A lone tryptophan sits on a loop of the target, a carrier domain-containing protein from Nocardia, in a site rich in acidic side chains. The binder is an antibody Fv. Every structure and binding outcome here comes from computational prediction, with nothing measured at the bench.

The target sequence is: MTQSTEIDADIRDAMVDIVAGVLELDAAEISWNGDFREDYDADSLQGIQILAALERRFGIIISPERLPEMVTLASTYALVLEALAEAGGGNGAR

The starting antibody is: VH: EVQLQQSGPELVRPGASMKISCKASGYTFTDDYMNWVKQSHGKNLEWIGLISPKKGTKSYNQKFKGKATLTVDKSSSTAYMELLSLTSEDSAVYYCARIEGSSSLASNLDYWGQGTTLTVSS VL: QAVVTQESALTTSPGETVTLTCRSSTGAVTTSYNANWVQEKPDHLFTGLIGGTSNRFPGVPARFSGSLIGDKAALTITGAQTEDEAIYFCALSVPGDPVFGGGTKLTVL

Predicted starting complex, target first:
């Protein structure tokens, strides 16, 4: 279990803006645990667009095989943090 | 002057459903977001969810998915919350509250309705 | 689930400056937590005071100010008045959806 004691607000806000932009929603309209497909009608193309935009914004690589994990803002945030840790060569935090 | 006028108090039996209304005036209803908040005895406030009157988009606190249903009627500038399968745990005061329209999470609850007391008793 | 914590009660006197605080179990509160301060007066009368950490809503008296102090959000009442006796709630975006604190009962004697 990852024990987070602090939200990285810059990462959170940038990710939320990307997701909201692709889904054509305002940031306020997306709840943290809302399901992109069930609650916001996301399709497969939008999922791919979100992944690509996150890679570009954060300078990370996310395997397309991980798209099914991008279900909510919460799960997407966790994935971005994991990818950032991998890109930083395991910066000693783990 | 912004006003949110809620429907009056309700006494209902367990298992029933009920709908609370929130009529907005003094601003353009479709420019902002309507929220619902539960206040349990003992002062605890819980955010239930949000609806965008412009788009019809709904966002729920996970705890209230399946319990609450949010709708709007744009023509009457009225938001509604329906509560389903009522139990004594649902007895509380319920408020509508506005978030001023903004693309930022920084917009917060400014105007509140007067509250609707719901009592669920056998 | 994040826990937002406020003082349960504070007492002040007319003319005094009092500060209410709001902390999160998730870490230091920043502007991105979007602290929202709300006043509850008797008979369930709720009024928003501050949004976005420090932005006073229109019509709110200037004696109310919001800020960050240390690792907490803060509501400061400069020159408290007897009508400021109320319960004050904060809400934080933790991590995204608003979570309310338990409220601070402010007594002005």
């Amino acid at each position: 279990m990852t024990q987070s004691t602090e939200i990285d607000a810059d990462i959170r806000d940038a990710m939320v803006d990307i997701v909201a932009g692709v889904l054509e929603l305002d940031a306020a309209e997306i709840s943290w645990n809302g399901d992109f497909r069930e609650d916001y009608d996301a399709d497969s193309l939008q999922g791919i667009q979100i992944l690509a935009a996150l890679e570009r914004r954060f300078g990370i690589i996310i395997s397309p095989e991980r798209l099914p994990e991008m279900v909510t803002l919460a799960s997407t945030y966790a994935l971005v943090l994991e990818a950032l840790a991998e890109a930083g060569g395991g910066n000693g935090a783990r | 002057e912004v006003q949110l006028q809620q429907s009056g108090p309700e006494l209902v039996r367990p298992g029933a459903s009920m709908k609370i209304s929130c009529k907005a005036s003094g601003y353009t209803f479709t420019d902002d977001y309507m929220n619902w908040v539960k206040q349990s005895h003992g002062k605890n406030l819980e955010w239930i969810g949000l609806i965008s009157p412009k788009k019809g988009t709904k966002s729920y606190n996970q705890k209230f998915k399946g319990k609450a249903t949010l709708t709007v009627d744009k023509s009457s500038s009225t938001a509604y919350m329906e509560l389903l399968s009522l139990t004594s745990e649902d007895s509380a005061v319920y408020y509508c509250a506005r978030i001023e329209g903004s693309s930022s999470l920084a917009s917060n609850l400014d105007y509140w309705g007067q509250g609707t007391t719901l009592t669920v008793s056998s | 689930q994040a826990v937002v914590t406020q003082e349960s009660a504070l007492t002040t006197s007319p003319g005094e400056t009092v500060t209410l605080t709001c902390r999160s179990s998730t870490g230091a509160v920043t502007t991105s937590y979007n602290a929202n301060w709300v006043q509850e007066k008797p008979d369930h009368l709720f009024t928003g005071l501050i949004g976005g950490t420090s932005n006073r809503f229109p019509g709110v008296p200037a004696r109310f100010s919001g800020s960050l102090i240390g690792d907490k959000a803060a509501l400061t009442i400069t020159g408290a008045q007897t009508e400021d006796e109320a319960i004050y709630f904060c809400a934080l975006s933790v991590p995204g959806d608003p979570v309310f604190g338990g409220g601070t009962k402010l007594t002005v004697l």

Numbering runs sequentially along each chain, without an antibody scheme. Antibody residues are marked heavy or light, and unmarked residues belong to the target. Each mutant is built on and compared with the parent, the best design so far.

What does heavy Y33→Q/light D97→E do? It is predicted to destabilize the complex severely. In the parent, heavy Y33 hydrogen-bonds to D26 and lies against A28 and E29, while light D97 bonds to the W32 backbone. The mutant cannot be placed reliably on the target, and neither substitution can be blamed alone.

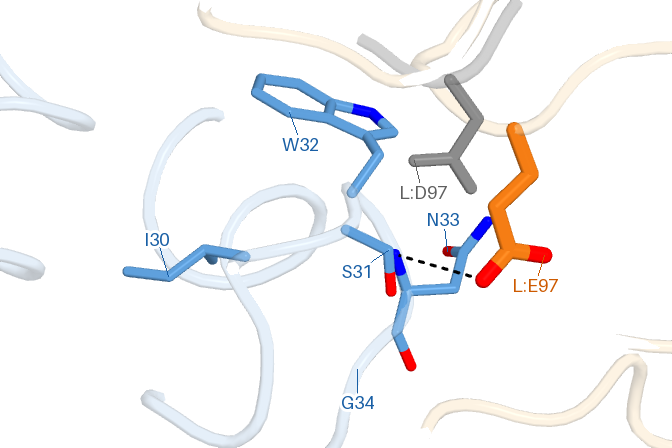
Light D97→E near target S31, W32 and N33, with the old side chain gray, the new one orange and target residues blue. Here and below, any dashes link polar atoms that lie close in one sampled model; the text counts only contacts that most of the models share.

Does heavy K58→R, in CDR-H2, matter? The modelled interface fares about the same, so the parent stays. Lysine only grazes Y40, and arginine only grazes D39 and Y40, although heavy S59 loses its bond to the S31 backbone. The position seems peripheral.

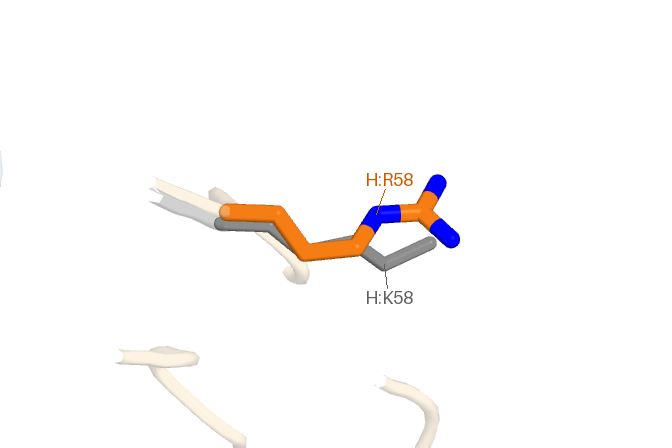
Heavy K58→R, with no target residue near enough to draw.

How does heavy T57→E/light P95→V fare? Predicted stability is essentially unchanged, and the pair is not kept. The pose shifts, and valine reaches V16, I30 and L73, where proline lay against I7 and W32. Glutamate trades threonine's contact with Y40 for L25 while staying beside acidic E29. Gains and losses may be cancelling.

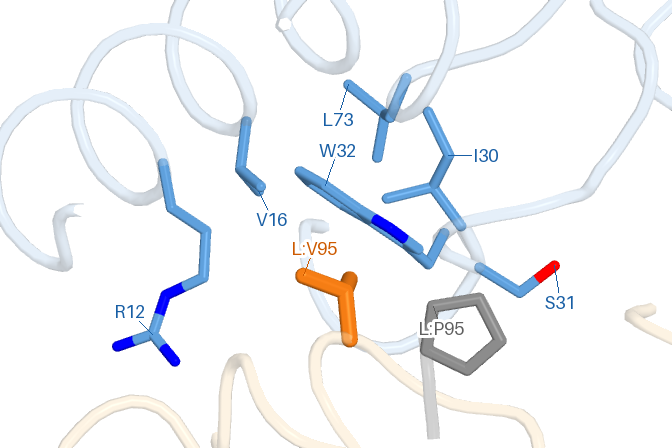
Light P95→V among target V16, I30, W32 and L73, with the old binder laid onto the new pose.

What about light S32→T/Y33→M, in CDR-L1? The modelled interface deteriorates sharply. Light S32 had hydrogen-bonded to D13 and, through its backbone, to R12, while light Y33 rested on I7. With no dependable pose for the mutant, it is unclear which disturbance matters.

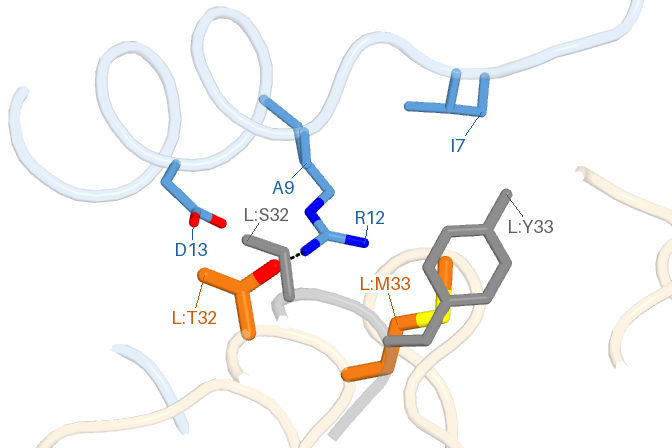
Light S32→T/Y33→M beside target I7, A9, R12 and D13.

What follows from heavy S52→Y/K55→I/T57→N/S59→H? This set is expected to hurt badly. All four original residues touch E29, and heavy K55 forms salt bridges with both D26 and E29. Removing that charge while enlarging both serines plausibly spoils a close polar fit, though no clear pose emerges to confirm it.

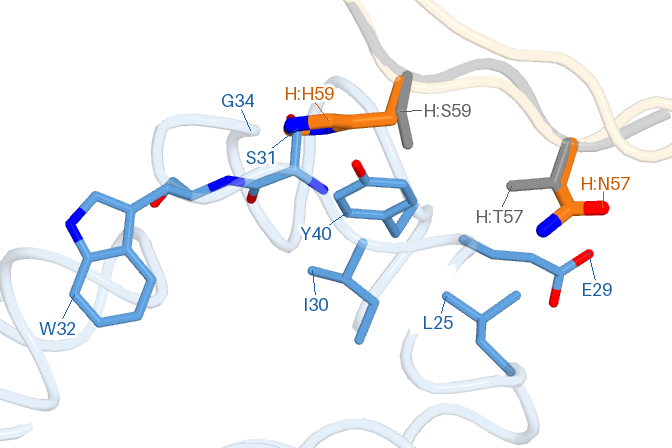
Heavy T57→N/S59→H near target E29, S31 and Y40, with the mutant laid onto the parent's pose.

And heavy Y33→F/T57→E/S59→R/S103→A? Strong destabilization is predicted, with no settled binding mode. The mutant removes the hydroxyls of heavy Y33, which bonded to D26, and heavy S59, which bonded to Y40 and the target backbone. Heavy T57 lay against E29 and Y40, and heavy S103 had no lasting contact. Lost hydrogen bonds are one possible cause.

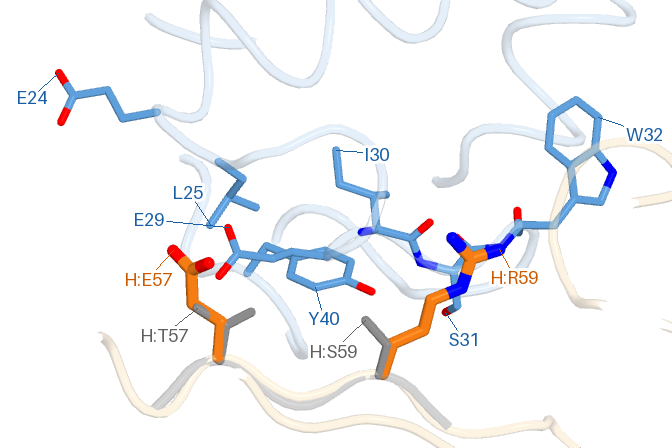
Heavy T57→E/S59→R near target L25, E29 and Y40, with the mutant laid onto the parent's pose.

What does heavy T57→L do alone? It is predicted to destabilize the complex greatly. Threonine sat against E29 and Y40, whereas the leucine mutant finds no convincing placement. Since glutamate was tolerated here alongside light P95→V, the trouble may be leucine's branched, nonpolar bulk beside a charged residue more than its length.

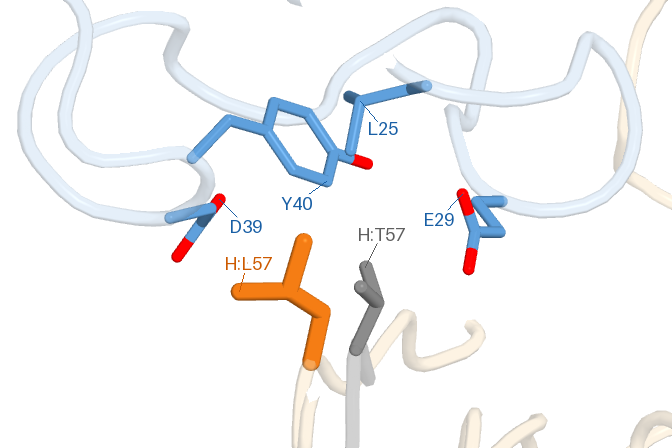
Heavy T57→L beside target L25, E29, D39 and Y40.

How does the complex respond to light S32→M/N34→D? The modelled interface deteriorates drastically, leaving the pose uncertain. Light S32 fitted against A9 and bonded to D13, while light N34 only brushed R12. Methionine cannot stand in for serine's hydroxyl, and any attraction between the new aspartate and R12 apparently fails to rescue the pair.

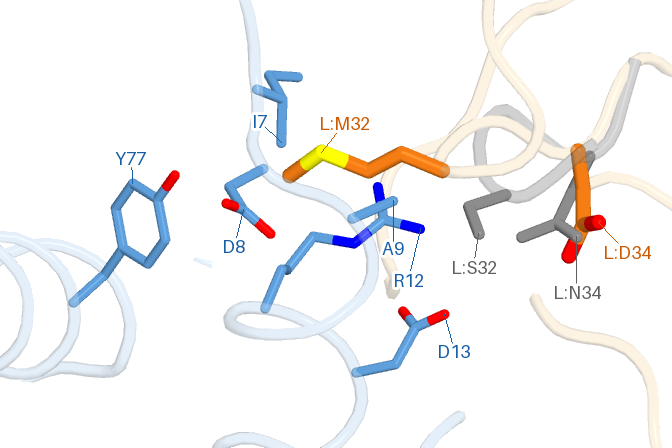
Light S32→M/N34→D near target A9, R12 and D13, with the mutant laid onto the parent's pose.

Where does heavy Y33→I/S52→R/S59→W with light P95→Y lead? It is expected to hurt a great deal. The original heavy residues hydrogen-bonded to D26, E29 and Y40, and the proline touched I7 and W32. Three compact residues become bulky at once, so crowding is plausible, but there is no trustworthy pose to inspect.

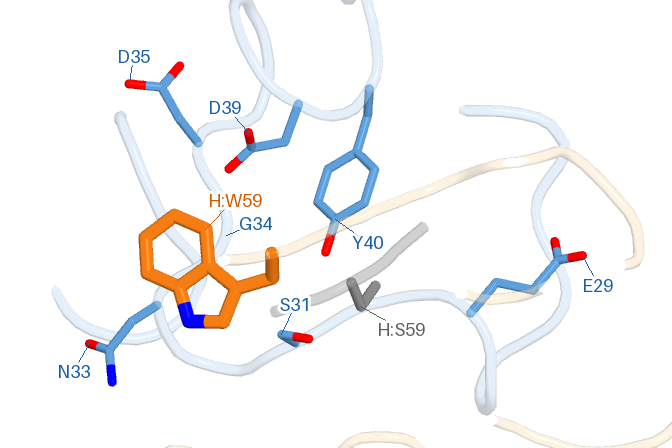
Heavy S59→W among target E29, S31, D39 and Y40.

What of heavy L50→V with light T26→N/S32→F/D97→Y? Predicted stability falls steeply, and no pose is well defined. Heavy L50 hardly reached the target, but light T26, S32 and D97 made hydrogen bonds to E6, D13 and W32, respectively. Aromatic rings may fit poorly in place of small polar groups, though no substitution is isolated.

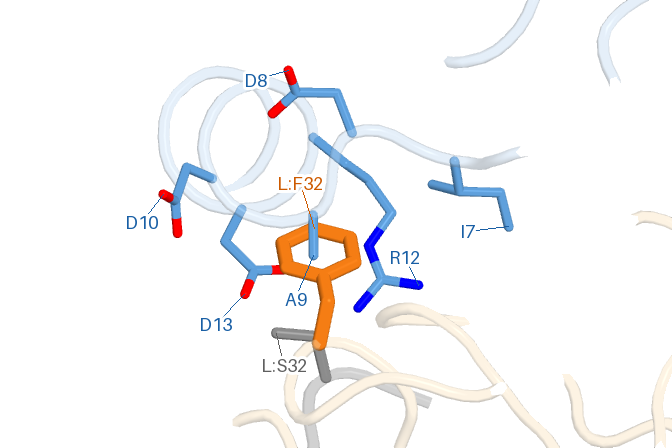
Light S32→F near target A9, R12 and D13, with the mutant laid onto the parent's pose.

Which way does heavy S52→F/light G27→L go? It is expected to hurt, though less drastically, and its placement is unresolved. Phenylalanine cannot keep serine's hydrogen bond to E29. Light G27 had no regular target contact, but replacing a glycine can reshape a loop, so either substitution could contribute.

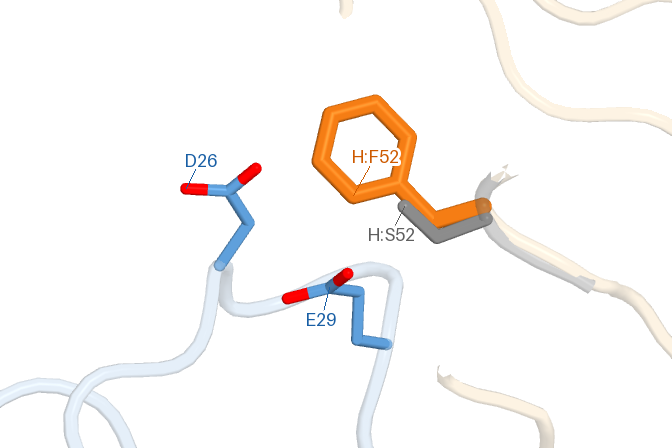
Heavy S52→F beside target D26 and E29, with the mutant laid onto the parent's pose.

What happens with light D97→V? The modelled interface deteriorates severely, and no reliable pose remains. Aspartate nestled against S31 and W32 and hydrogen-bonded to the W32 backbone. Valine's side chain cannot make that bond, which suggests that this spot needs a polar partner despite the neighboring tryptophan.

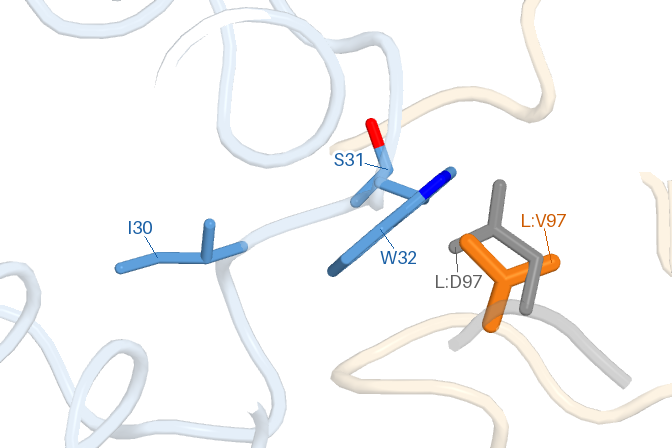
Light D97→V beside target I30, S31 and W32.

Does light V94→P make a difference? It is predicted to destabilize the complex strongly. Valine had no persistent target contact and the mutant has no firm pose, so contacts do not explain the result. Proline may distort CDR-L3, where neighboring light S93 and P95 both bond to R12 through their backbones.

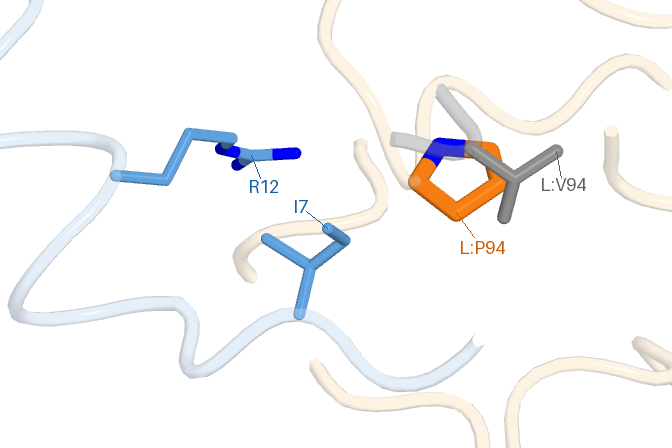
Light V94→P near target I7 and R12.

What does light P95→V do by itself? It is predicted to stabilize the complex, and this mutant becomes the parent. Proline touched I7 and W32. In a shifted pose, valine settles against R12, V16, I30, W32 and L73 and forms a backbone-to-backbone hydrogen bond with W32. Light S32 and V94 pick up I7, while a few CDR-H2 contacts with E29 and Y40 lapse.

The likely advantage is that valine suits this largely hydrophobic patch and has the backbone NH that proline lacks. The comparison also suggests that heavy T57→E offset this benefit earlier, perhaps through repulsion from E29.

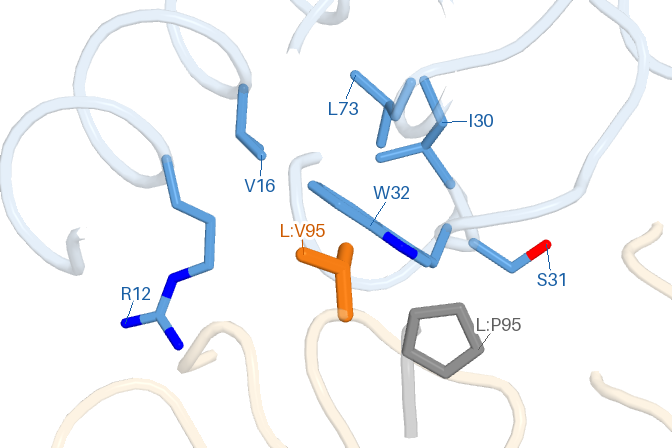
Light P95→V among target R12, V16, I30, W32 and L73, with the old binder laid onto the new pose.

How does heavy Y33→V/L105→Y compare with this parent? The modelled interface improves, and both substitutions are carried forward. In CDR-H3, leucine made no consistent contact, but tyrosine hydrogen-bonds to R12 and D13 and lies against R12, V16 and A27. Heavy V33 keeps only the A28 contact, giving up D26 and E29.

Elsewhere, heavy K54 gains a salt bridge to D26, while heavy S52 and K55 lose their polar links to E29. The new tyrosine, offering both a ring and a hydroxyl to a mixed surface, is a plausible contributor, but neither substitution is tested alone.

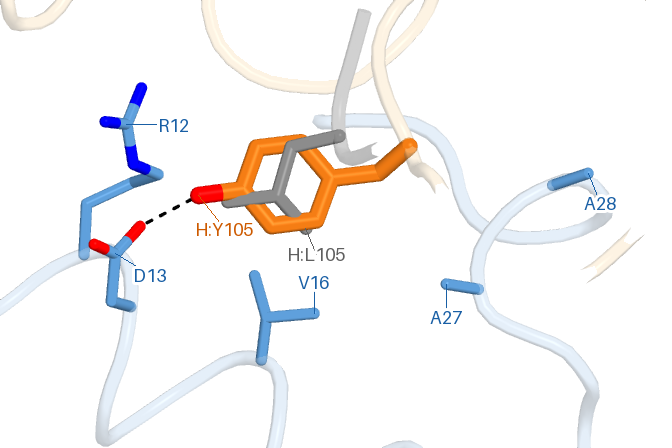
Heavy L105→Y among target R12, D13, V16 and A27.

What comes of heavy K55→N/S102→Y with light T30→H/V94→T? The combination is expected to help, and all four substitutions are kept. Heavy N55 hydrogen-bonds to E29, replacing lysine's links to D26 and the E24 backbone. Heavy Y102 retains serine's backbone bonds with A27 and A28 and extends its packing from D26 to E29.

Light H30 touches E6 as threonine did. Light T94 stays against I7 and W32 and bonds to R12 through its side chain, where valine used its backbone. Heavy S52 and S59 regain bonds to E29, although heavy T57 loses one and heavy V33 leaves A28. Better polar pairing may explain the gain, but the credit cannot be divided.

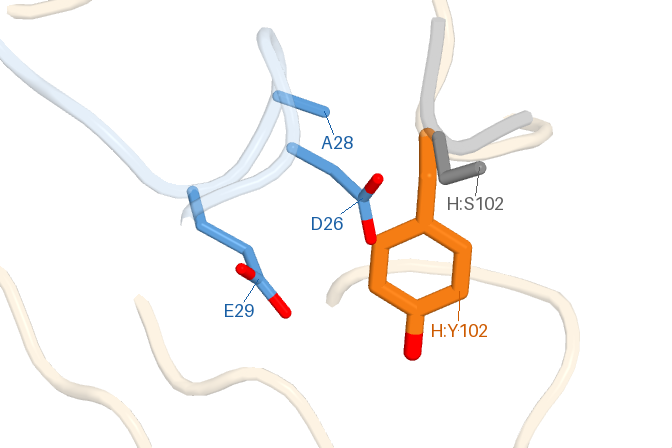
Heavy S102→Y beside target D26, A28 and E29.

This mutant is the best design overall. It is predicted to form a far more stable complex than the starting antibody, with moderate confidence in the modelled interface.

Its sequence is: VH: EVQLQQSGPELVRPGASMKISCKASGYTFTDDVMNWVKQSHGKNLEWIGLISPKNGTKSYNQKFKGKATLTVDKSSSTAYMELLSLTSEDSAVYYCARIEGYSSYASNLDYWGQGTTLTVSS VL: QAVVTQESALTTSPGETVTLTCRSSTGAVHTSYNANWVQEKPDHLFTGLIGGTSNRFPGVPARFSGSLIGDKAALTITGAQTEDEAIYFCALSTVGDPVFGGGTKLTVL

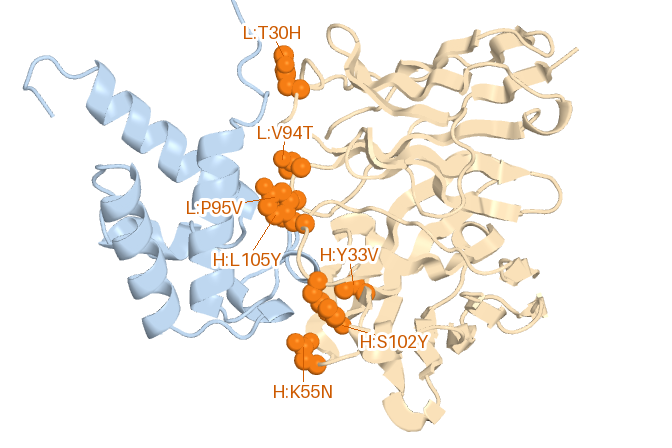
The whole final complex, with the target pale blue, the binder pale orange and side chains that differ from the start as orange spheres.

Against this target, the predictions favor a compact hydrophobic residue with a free backbone NH at light 95, reaching V16, I30 and L73 and pairing with the W32 backbone. That is the only gain traced to a single substitution. Around it they favor small polar residues: light S32 and T94 toward I7 and R12, and light D97 toward W32 and N33. Within the combinations tried, they also favor tyrosines at heavy 105, spanning R12, D13 and V16, and heavy 102, lying along D26 to E29.

The acidic side is best met in these models by heavy S52, N55, T57 and S59 around E29, with heavy K54 and K65 pairing with D26 and D39. The predictions argue most directly against leucine at heavy 57, valine at light 97 and proline at light 94. Less directly, they discourage an acid at heavy 57 and bulky replacements for the serines at heavy 52, heavy 59 and light 32.